User: This target site mixes oily side chains, a pair of prolines, and both positive and negative charges. How can one small helical protein satisfy all of that? The target is a putative quinol monooxygenase from Pseudomonas, possibly just one domain of it.
Target sequence: MSKHVIFTLSLKVSPSNLAALLKVVQQLVADTEKEEGSLTYEYFVSDDESTIAIHERYVDSAAADLHLTHTFPPYSESFAKFTETESFFIHGDVSTELKATLKEAKVIYLKPFAGFDRY
Starting 64-residue minibinder: MKPLSEENLERFKAVVREAVKKYPGDVDAVLDDVEDFLKSVGIHSEEDLKQYKRKAAMIIMLRN

This is the structural model for those sequences.
């Protein structure tokens, strides 16, 4: 069974803040690409520029936890200022340590149900 | 980073929640209240204050 952990987020953004957010995201993407355990890290924007979707894939819970505890925090203030989180889903068999890191977050945890993954 | 006691960690979270209600949409004002609390419980170094404010910002972002 795959140990991969997948995050899907939806964020609300004001279109007037999108350019500033992009600058922050470009730096964060570059830092995240250095993580050996980060397999997917992609940002998508809606046609009306009011919604950002984020898709992330990590080799395991420890890799996801490393991203949340080391790579992301320098950017957390910018995200708090520019965005409002609408949803945060985590897919996979998530470790107790990762859940503890996200104890204060509104997360919906989803376990594998059916399908396949070619990673 | 200097750890907060279990009691002061819960107070920290409560300060964040109350400041968000007091200053809706004003993250800088929220973080100013958070900084005042941190100093009142013995967090004084610039680096420690920065790290706790990052934790506060994470709470602000992800509790919506």
């Amino acid at each position: 069974m795959s140990k991969h952990v997948i995050f899907t987020l939806s964020l609300k953004v004001s279109p007037s803040n999108l350019a500033a957010l992009l600058k922050v995201v470009q730096q964060l993407v570059a830092d995240t690409e250095k993580e050996e355990g980060s397999l997917t890290y992609e940002y998508f924007v809606s046609d009306d520029e009011s919604t950002i979707a984020i898709h992330e894939r990590y080799v395991d819970s420890a890799a996801a936890d490393l991203h949340l505890t080391h790579t992301f925090p320098p950017y957390s203030e910018s995200f708090a200022k520019f965005t409002e989180t609408e949803s945060f889903f985590i897919h996979g068999d998530v470790s107790t340590e990762l859940k503890a890191t996200l104890k204060e977050a509104k997360v919906i945890y989803l376990k594998p149900f059916a399908g396949f993954d070619r990673y | 980073m200097k750890p907060l006691s279990e009691e002061n960690l819960e107070r920290f979270k409560a300060v964040v929640r109350e400041a968000v209600k007091k200053y809706p949409g004003d993250v800088d004002a929220v973080l100013d209240d958070v900084e005042d609390f941190l100093k009142s419980v013995g967090i004084h170094s610039e680096e420690d204050l920065k790290q706790y404010k990052r934790k506060a910002a994470m709470i602000i972002m992800l509790r919506n």

Advisor: It has to match each patch separately. In the starting model, the binder's helix 3 does most of the work: M58 and M61 cover target F72, L62 packs on F88 and A105, and R54 lies on P73 and P74. On helix 2, V27 packs on A80 and K81, while D28 pairs with K81. On helix 1, K13 pairs with E104. All of these structures and binding effects are computed, not measured, and only experiments could confirm them.

User: Start with helix 2. If we make the V27P mutation, do we lose affinity?

Advisor: Yes, predicted affinity falls. V27 packs on target A80 and K81, and P27 still does, so the contacts don't explain the loss. Proline's rigid ring may simply suit the binder's backbone less well here. The baseline keeps V27.

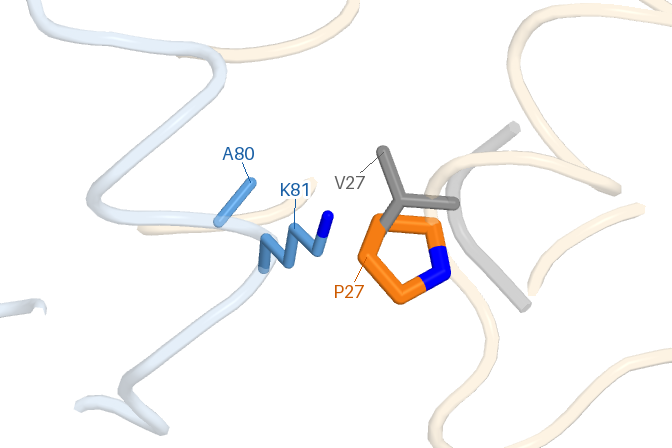
Close-up of V27P, with the old side chain in gray, the new one in orange, and target residues A80 and K81 in blue. These views use one predicted model apiece and draw its polar contacts as dashes; the text counts only contacts that most of the models share.

User: Does combining I60V, R63E and N64Q, all near the end of the binder, hurt its binding?

Advisor: Yes, it is predicted to hurt binding badly, and the model no longer places the binder with confidence. In the baseline, I60 packs on target A80, R63 lies at the edge of E104, and N64 only grazes T85 and K106. R63E brings a negative charge towards the negative E104, a plausible problem, but the three mutations aren't separated. None is kept.

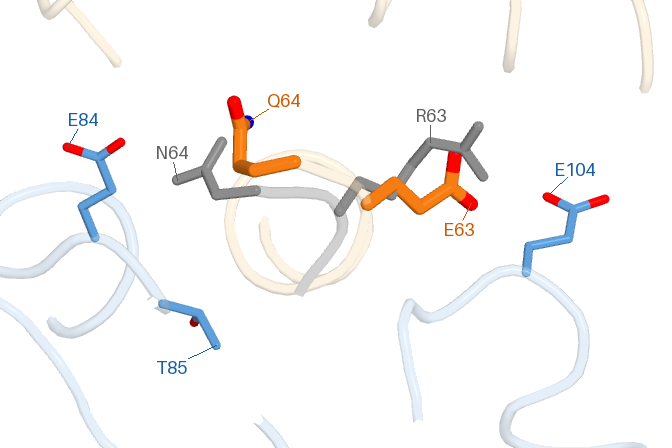
Close-up of N64Q and R63E, with target residues E84, T85 and E104.

User: Back to position 27. Is it true that V27Y would leave binding to the target unaffected?

Advisor: No, predicted binding would drop sharply. V27 is a compact side chain against target A80 and K81, and with tyrosine there the modelled interface is no longer reliable. Tyrosine's extra bulk is a likely reason. V27 stays.

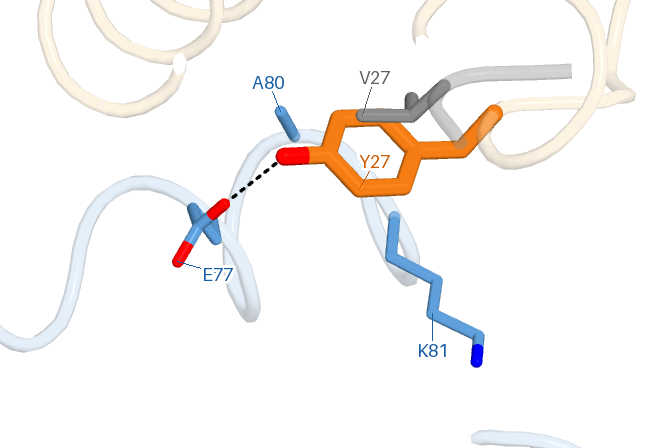
Close-up of V27Y, with target residues E77, A80 and K81.

User: L62 is on helix 3. If we make the subtle L62I mutation, do we lose affinity?

Advisor: Yes, and the predicted loss is large. L62 packs on target F88 and A105, and its backbone hydrogen-bonds with the backbone of K106. Isoleucine is just as oily, but it branches closer to the backbone, so shape rather than polarity is the likelier issue. With I62, no dependable pose emerges, and the baseline is unchanged.

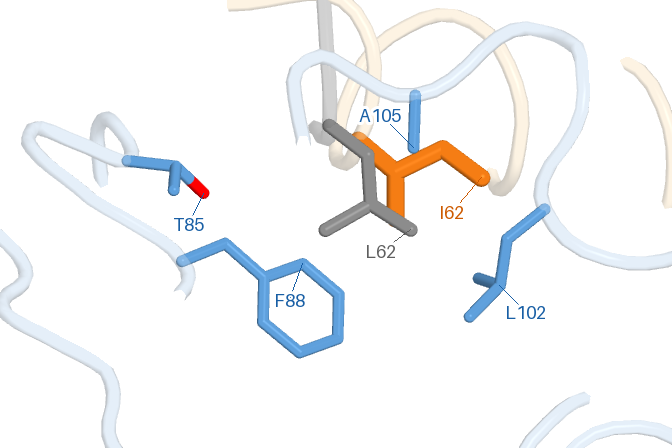
Close-up of L62I, with target residues T85, F88, L102 and A105.

User: Does A57P, in the middle of helix 3, hurt the binder's binding?

Advisor: Yes, severely, by prediction. A57 is a small residue packing on target S76 and E77. Proline lacks the backbone N–H that helices use for hydrogen bonding, so it probably disturbs the helix that carries most of the interface. The variant has no trustworthy docked pose, and A57 remains.

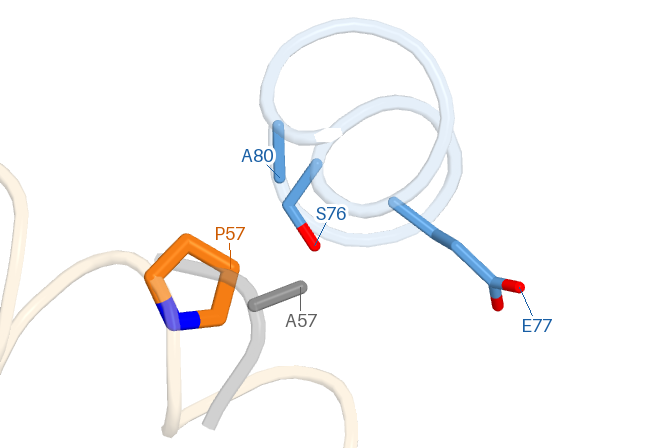
Close-up of A57P, laid onto the earlier design's pose, with target residues S76, E77 and A80.

User: Is it true that E6D, V16I and R54W together would leave binding unaffected?

Advisor: No, predicted binding would rise. E6 and V16, on helix 1, have no steady target contact before or after. R54 packs on target P73 and P74, with a backbone hydrogen bond to S76, and W54 keeps all of that. Tryptophan's broad aromatic face generally suits prolines, which may help, but the gain belongs to the trio as tested. All three mutations join the baseline.

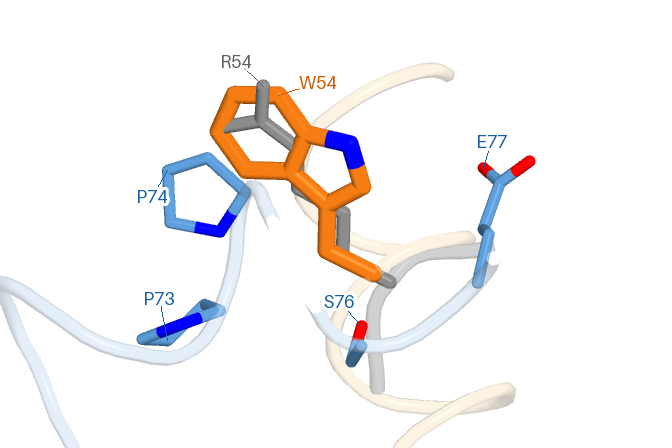
Close-up of R54W, with target residues P73, P74, S76 and E77.

User: Then if we make W54L on this new baseline, do we lose affinity?

Advisor: Yes, much of it, according to the prediction. W54 covers target P73 and P74, and once it becomes leucine the binder is no longer placed with confidence. Leucine is smaller than either the original arginine or tryptophan, so it probably covers the prolines less fully. W54 stays.

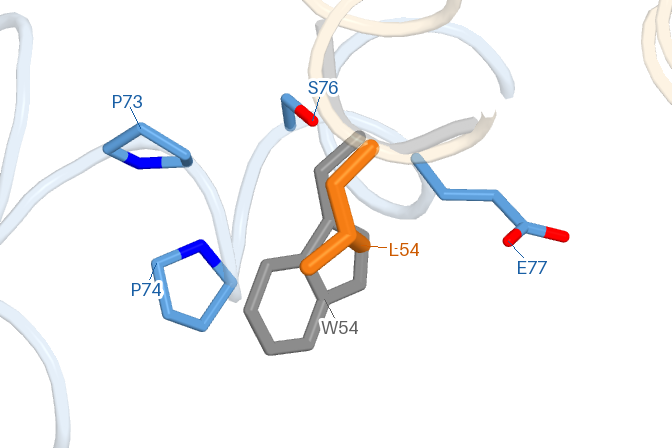
Close-up of W54L, with target residues P73, P74, S76 and E77.

User: Does the triple mutation A57R, L62F and N64S hurt binding?

Advisor: Yes, the predicted harm is large. It puts a long, charged side chain where A57 packs on target S76 and E77, enlarges L62 beside F88 and A105, and shortens N64, which packs on T85. Crowding at 57 or 62 is a reasonable suspicion, though this variant can't say which mutation matters. The interface isn't confidently modelled, so none is carried forward.

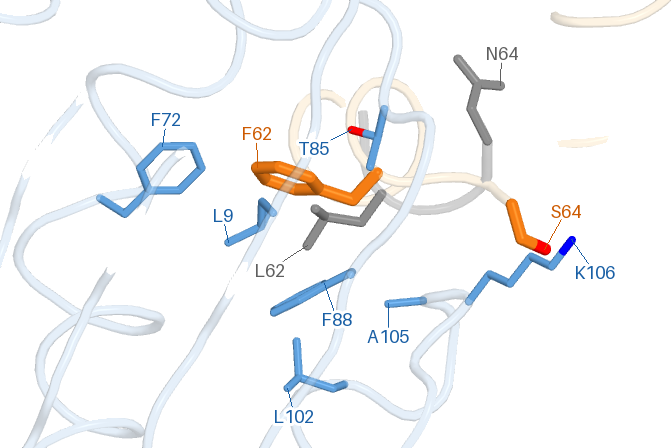
Close-up of L62F and N64S, laid onto the earlier design's pose, with target residues L9, F72, T85, F88, L102, A105 and K106.

User: Is it true that L31R, A57R and M58D together would leave binding unaffected?

Advisor: No, binding is predicted to drop steeply. L31 on helix 2 packs on target E77, A57 on S76 and E77, and M58 on L68 and F72. M58D sets a negative charge against that oily pair, a likely cost, but the mutations come as a set. The model loses its confident pose, and the baseline holds.

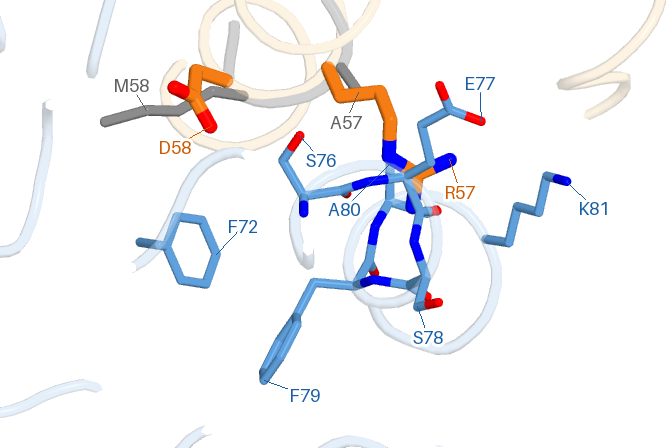
Close-up of A57R and M58D, laid onto the earlier design's pose, with target residues F72, S76, E77, S78, F79, A80 and K81.

User: If we make A57V, M61N and R63W, do we lose affinity?

Advisor: Yes, the expected loss is large. M61 packs on target L11, F72, F79 and A80, and its backbone hydrogen-bonds to T85. Asparagine is polar and a poor match for that oily pocket, which may contribute. A57V and R63W change too, so blame can't be assigned, and no firm pose survives. All three are dropped.

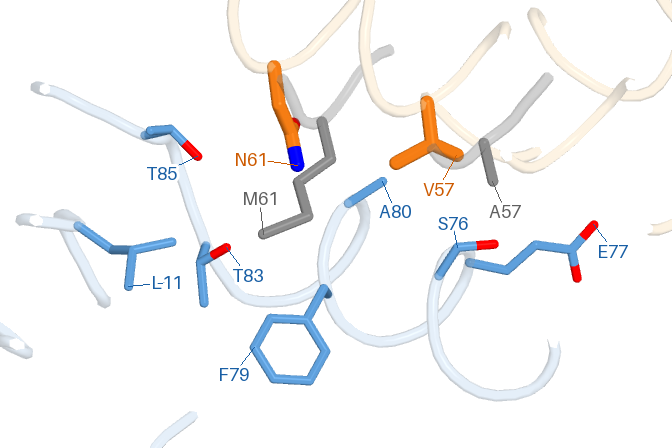
Close-up of M61N and A57V, with target residues L11, S76, E77, F79, A80, T83 and T85.

User: Now the first residue. Does M1P hurt the binder's binding?

Advisor: No, it is predicted to help. Yet neither M1 nor P1 has a steady target contact, so the interface doesn't explain the gain. P1 joins the baseline all the same.

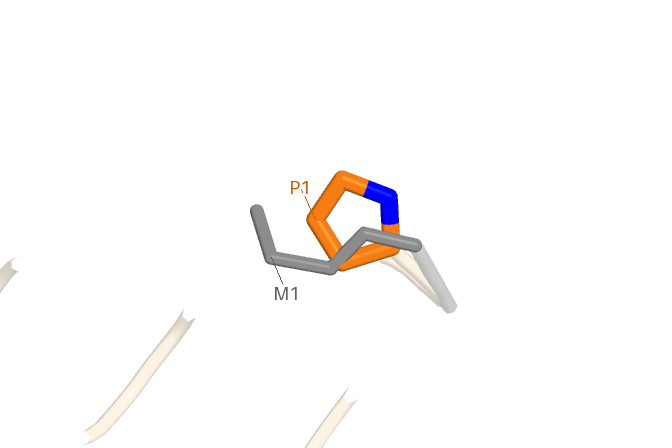
Close-up of M1P, with no target residue close enough to be drawn.

User: Is it true that F12Y, on helix 1, would leave binding unaffected?

Advisor: Yes, it is predicted to be essentially unaffected. F12 doesn't steadily touch the target, and neither does Y12. Adding a hydroxyl away from the interface changes little, and the baseline keeps F12.

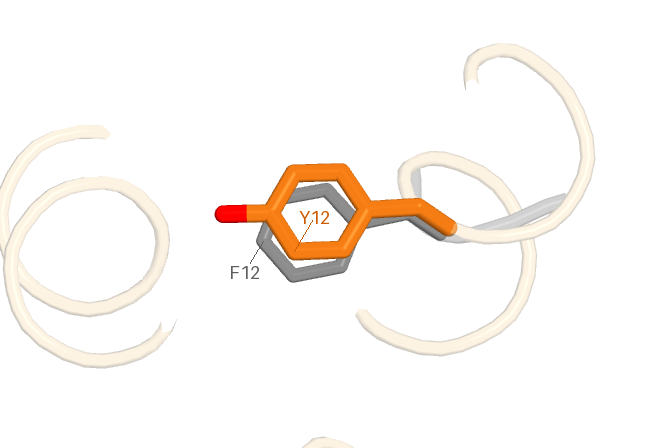
Close-up of F12Y, with no target residue close enough to be drawn.

User: If we make A57S alone, do we lose affinity?

Advisor: No, predicted affinity is about the same. S57 still packs on target S76 and E77, as A57 does. Serine is only slightly larger than alanine, which probably explains the tolerance. A57 is retained.

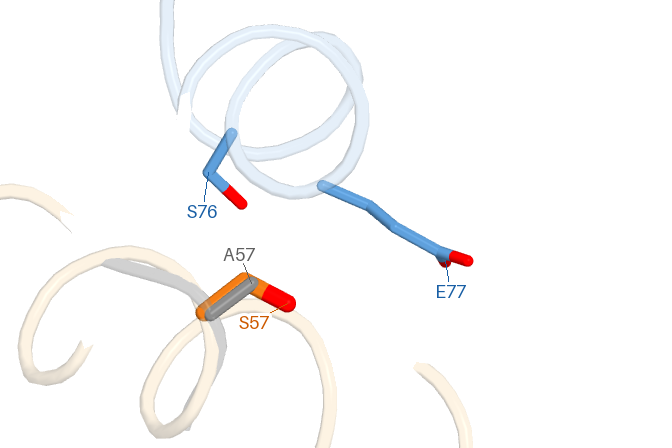
Close-up of A57S, with target residues S76 and E77.

User: Does the combination A57G, M61I and R63F hurt binding?

Advisor: Yes, badly, by prediction. In this baseline R63 forms a salt bridge with target E104, which phenylalanine cannot do. M61 also gives way to a branched side chain in its oily pocket, and A57 loses its methyl group. The lost charge pair may matter, but the effects aren't separable. The pose becomes unreliable, and the baseline stands.

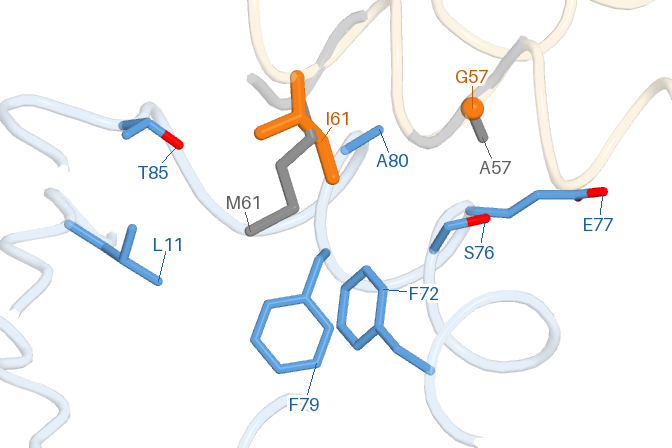
Close-up of M61I and A57G, laid onto the earlier design's pose, with target residues L11, F72, S76, E77, F79, A80 and T85.

User: K81 is positive. Is it true that V27E would leave binding unaffected?

Advisor: No, predicted binding would drop sharply. A glutamate could in principle pair with target K81, but V27 also packs on A80, and E77 is a negative neighbour in this region. Swapping an oily side chain for a charged one is probably the cost. No confident interface is modelled, so V27 stays.

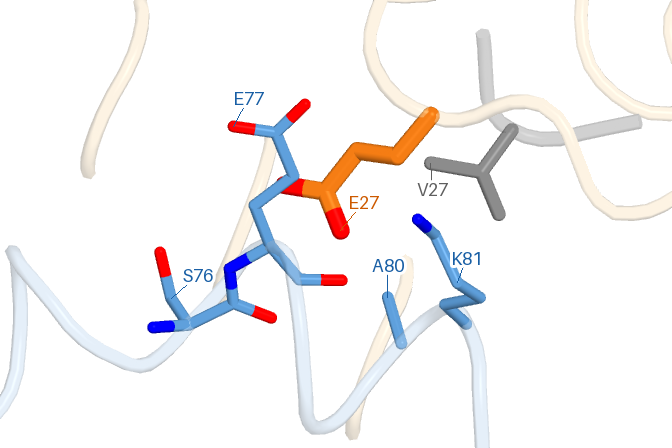
Close-up of V27E, with target residues S76, E77, A80 and K81.

User: If we make A57L, M61F and L62V, all oily, do we lose affinity?

Advisor: Yes, a great deal, the model suggests. A57 sits on target S76 and E77, M61 among L11, F72, F79 and A80, and L62 on F88 and A105. Every replacement is nonpolar, so changed size and shape are the likelier trouble, though no single mutation can be blamed. The binding pose is lost, and the baseline is unchanged.

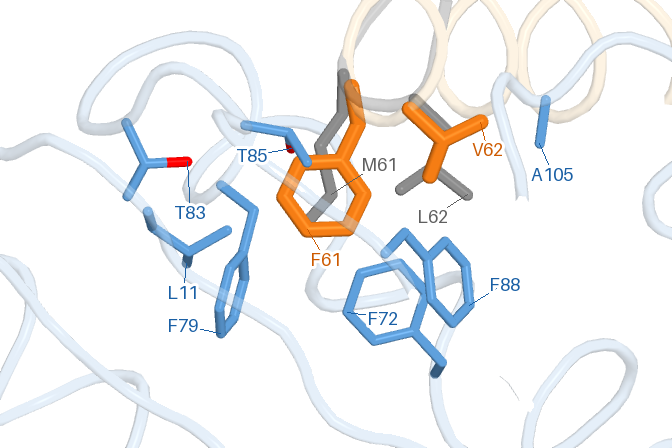
Close-up of M61F and L62V, with target residues L11, F72, F79, T83, T85, F88 and A105.

User: Does K13Y, which gives up a charge on helix 1, hurt binding?

Advisor: No, it is predicted to help. K13 has a salt bridge with target E104 but also sits near the positive K103. Y13 still packs on E104 without that repulsion, a plausible reason for the gain. Nearby, E10 now pairs with K103 and R17 with E104. N64 also packs on T85, while M58 loses its contact with L68. Y13 enters the baseline.

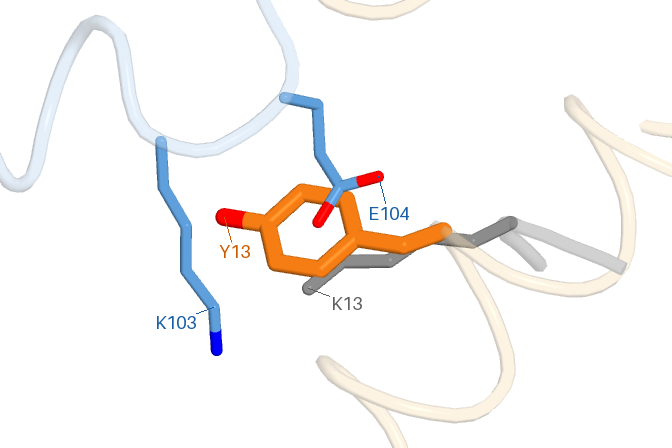
Close-up of K13Y, with target residues K103 and E104.

User: Is it true that N64Q alone would leave binding unaffected?

Advisor: Yes, it is predicted to be essentially unaffected. The N64 side chain packs on target T85 and hydrogen-bonds to its backbone. Q64 keeps the packing but not the hydrogen bond, so that bond seems to add little here. N64 remains.

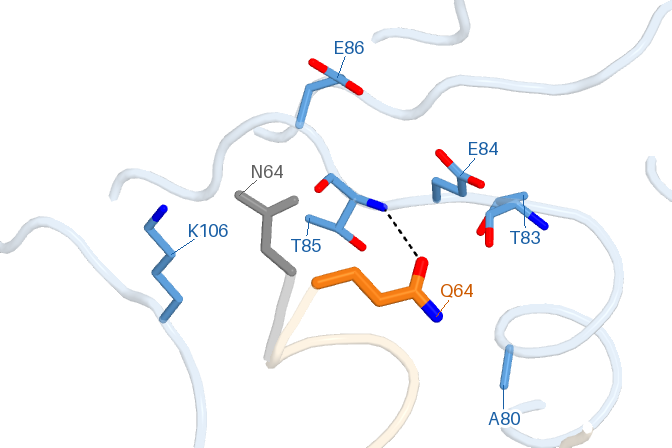
Close-up of N64Q, with target residues A80, T83, E84, T85, E86 and K106.

User: Which design is best overall, then?

Advisor: The baseline with M1P, E6D, K13Y, V16I and R54W, predicted to bind far better than the starting design.
Best design: PKPLSDENLERFYAVIREAVKKYPGDVDAVLDDVEDFLKSVGIHSEEDLKQYKWKAAMIIMLRN

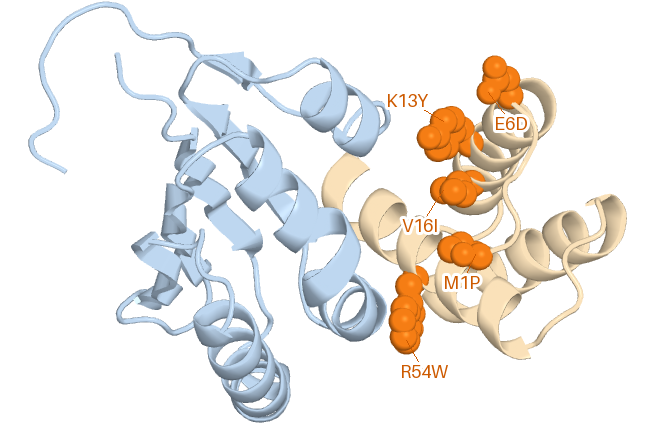
The whole final complex, with the target in pale blue, the binder in pale orange, and side chains that differ from the start as orange spheres.

User: So what does this target want from a binder?

Advisor: The predictions favor a helix 3 that fits closely. Position 54 wants a large side chain over P73 and P74: tryptophan serves well, and leucine is too little. Position 57 wants something small, alanine or serine, and not proline; larger residues and glycine appear only in failed combinations, so they are suspect rather than settled. Position 62 wants leucine, since even isoleucine fails. M58 and M61 fill the oily surface around F72 and F79, and their replacements fared badly, though only alongside other mutations.

On helix 2, position 27 wants compact, oily valine, not proline, tyrosine or glutamate. Around K103 and E104, charges should be complementary: E10 faces K103, R17 and R63 face E104, and tyrosine at 13 is favored over lysine. Position 64 is forgiving, at least between asparagine and glutamine. The gain from M1P, away from the interface, is a reminder that contacts don't account for everything.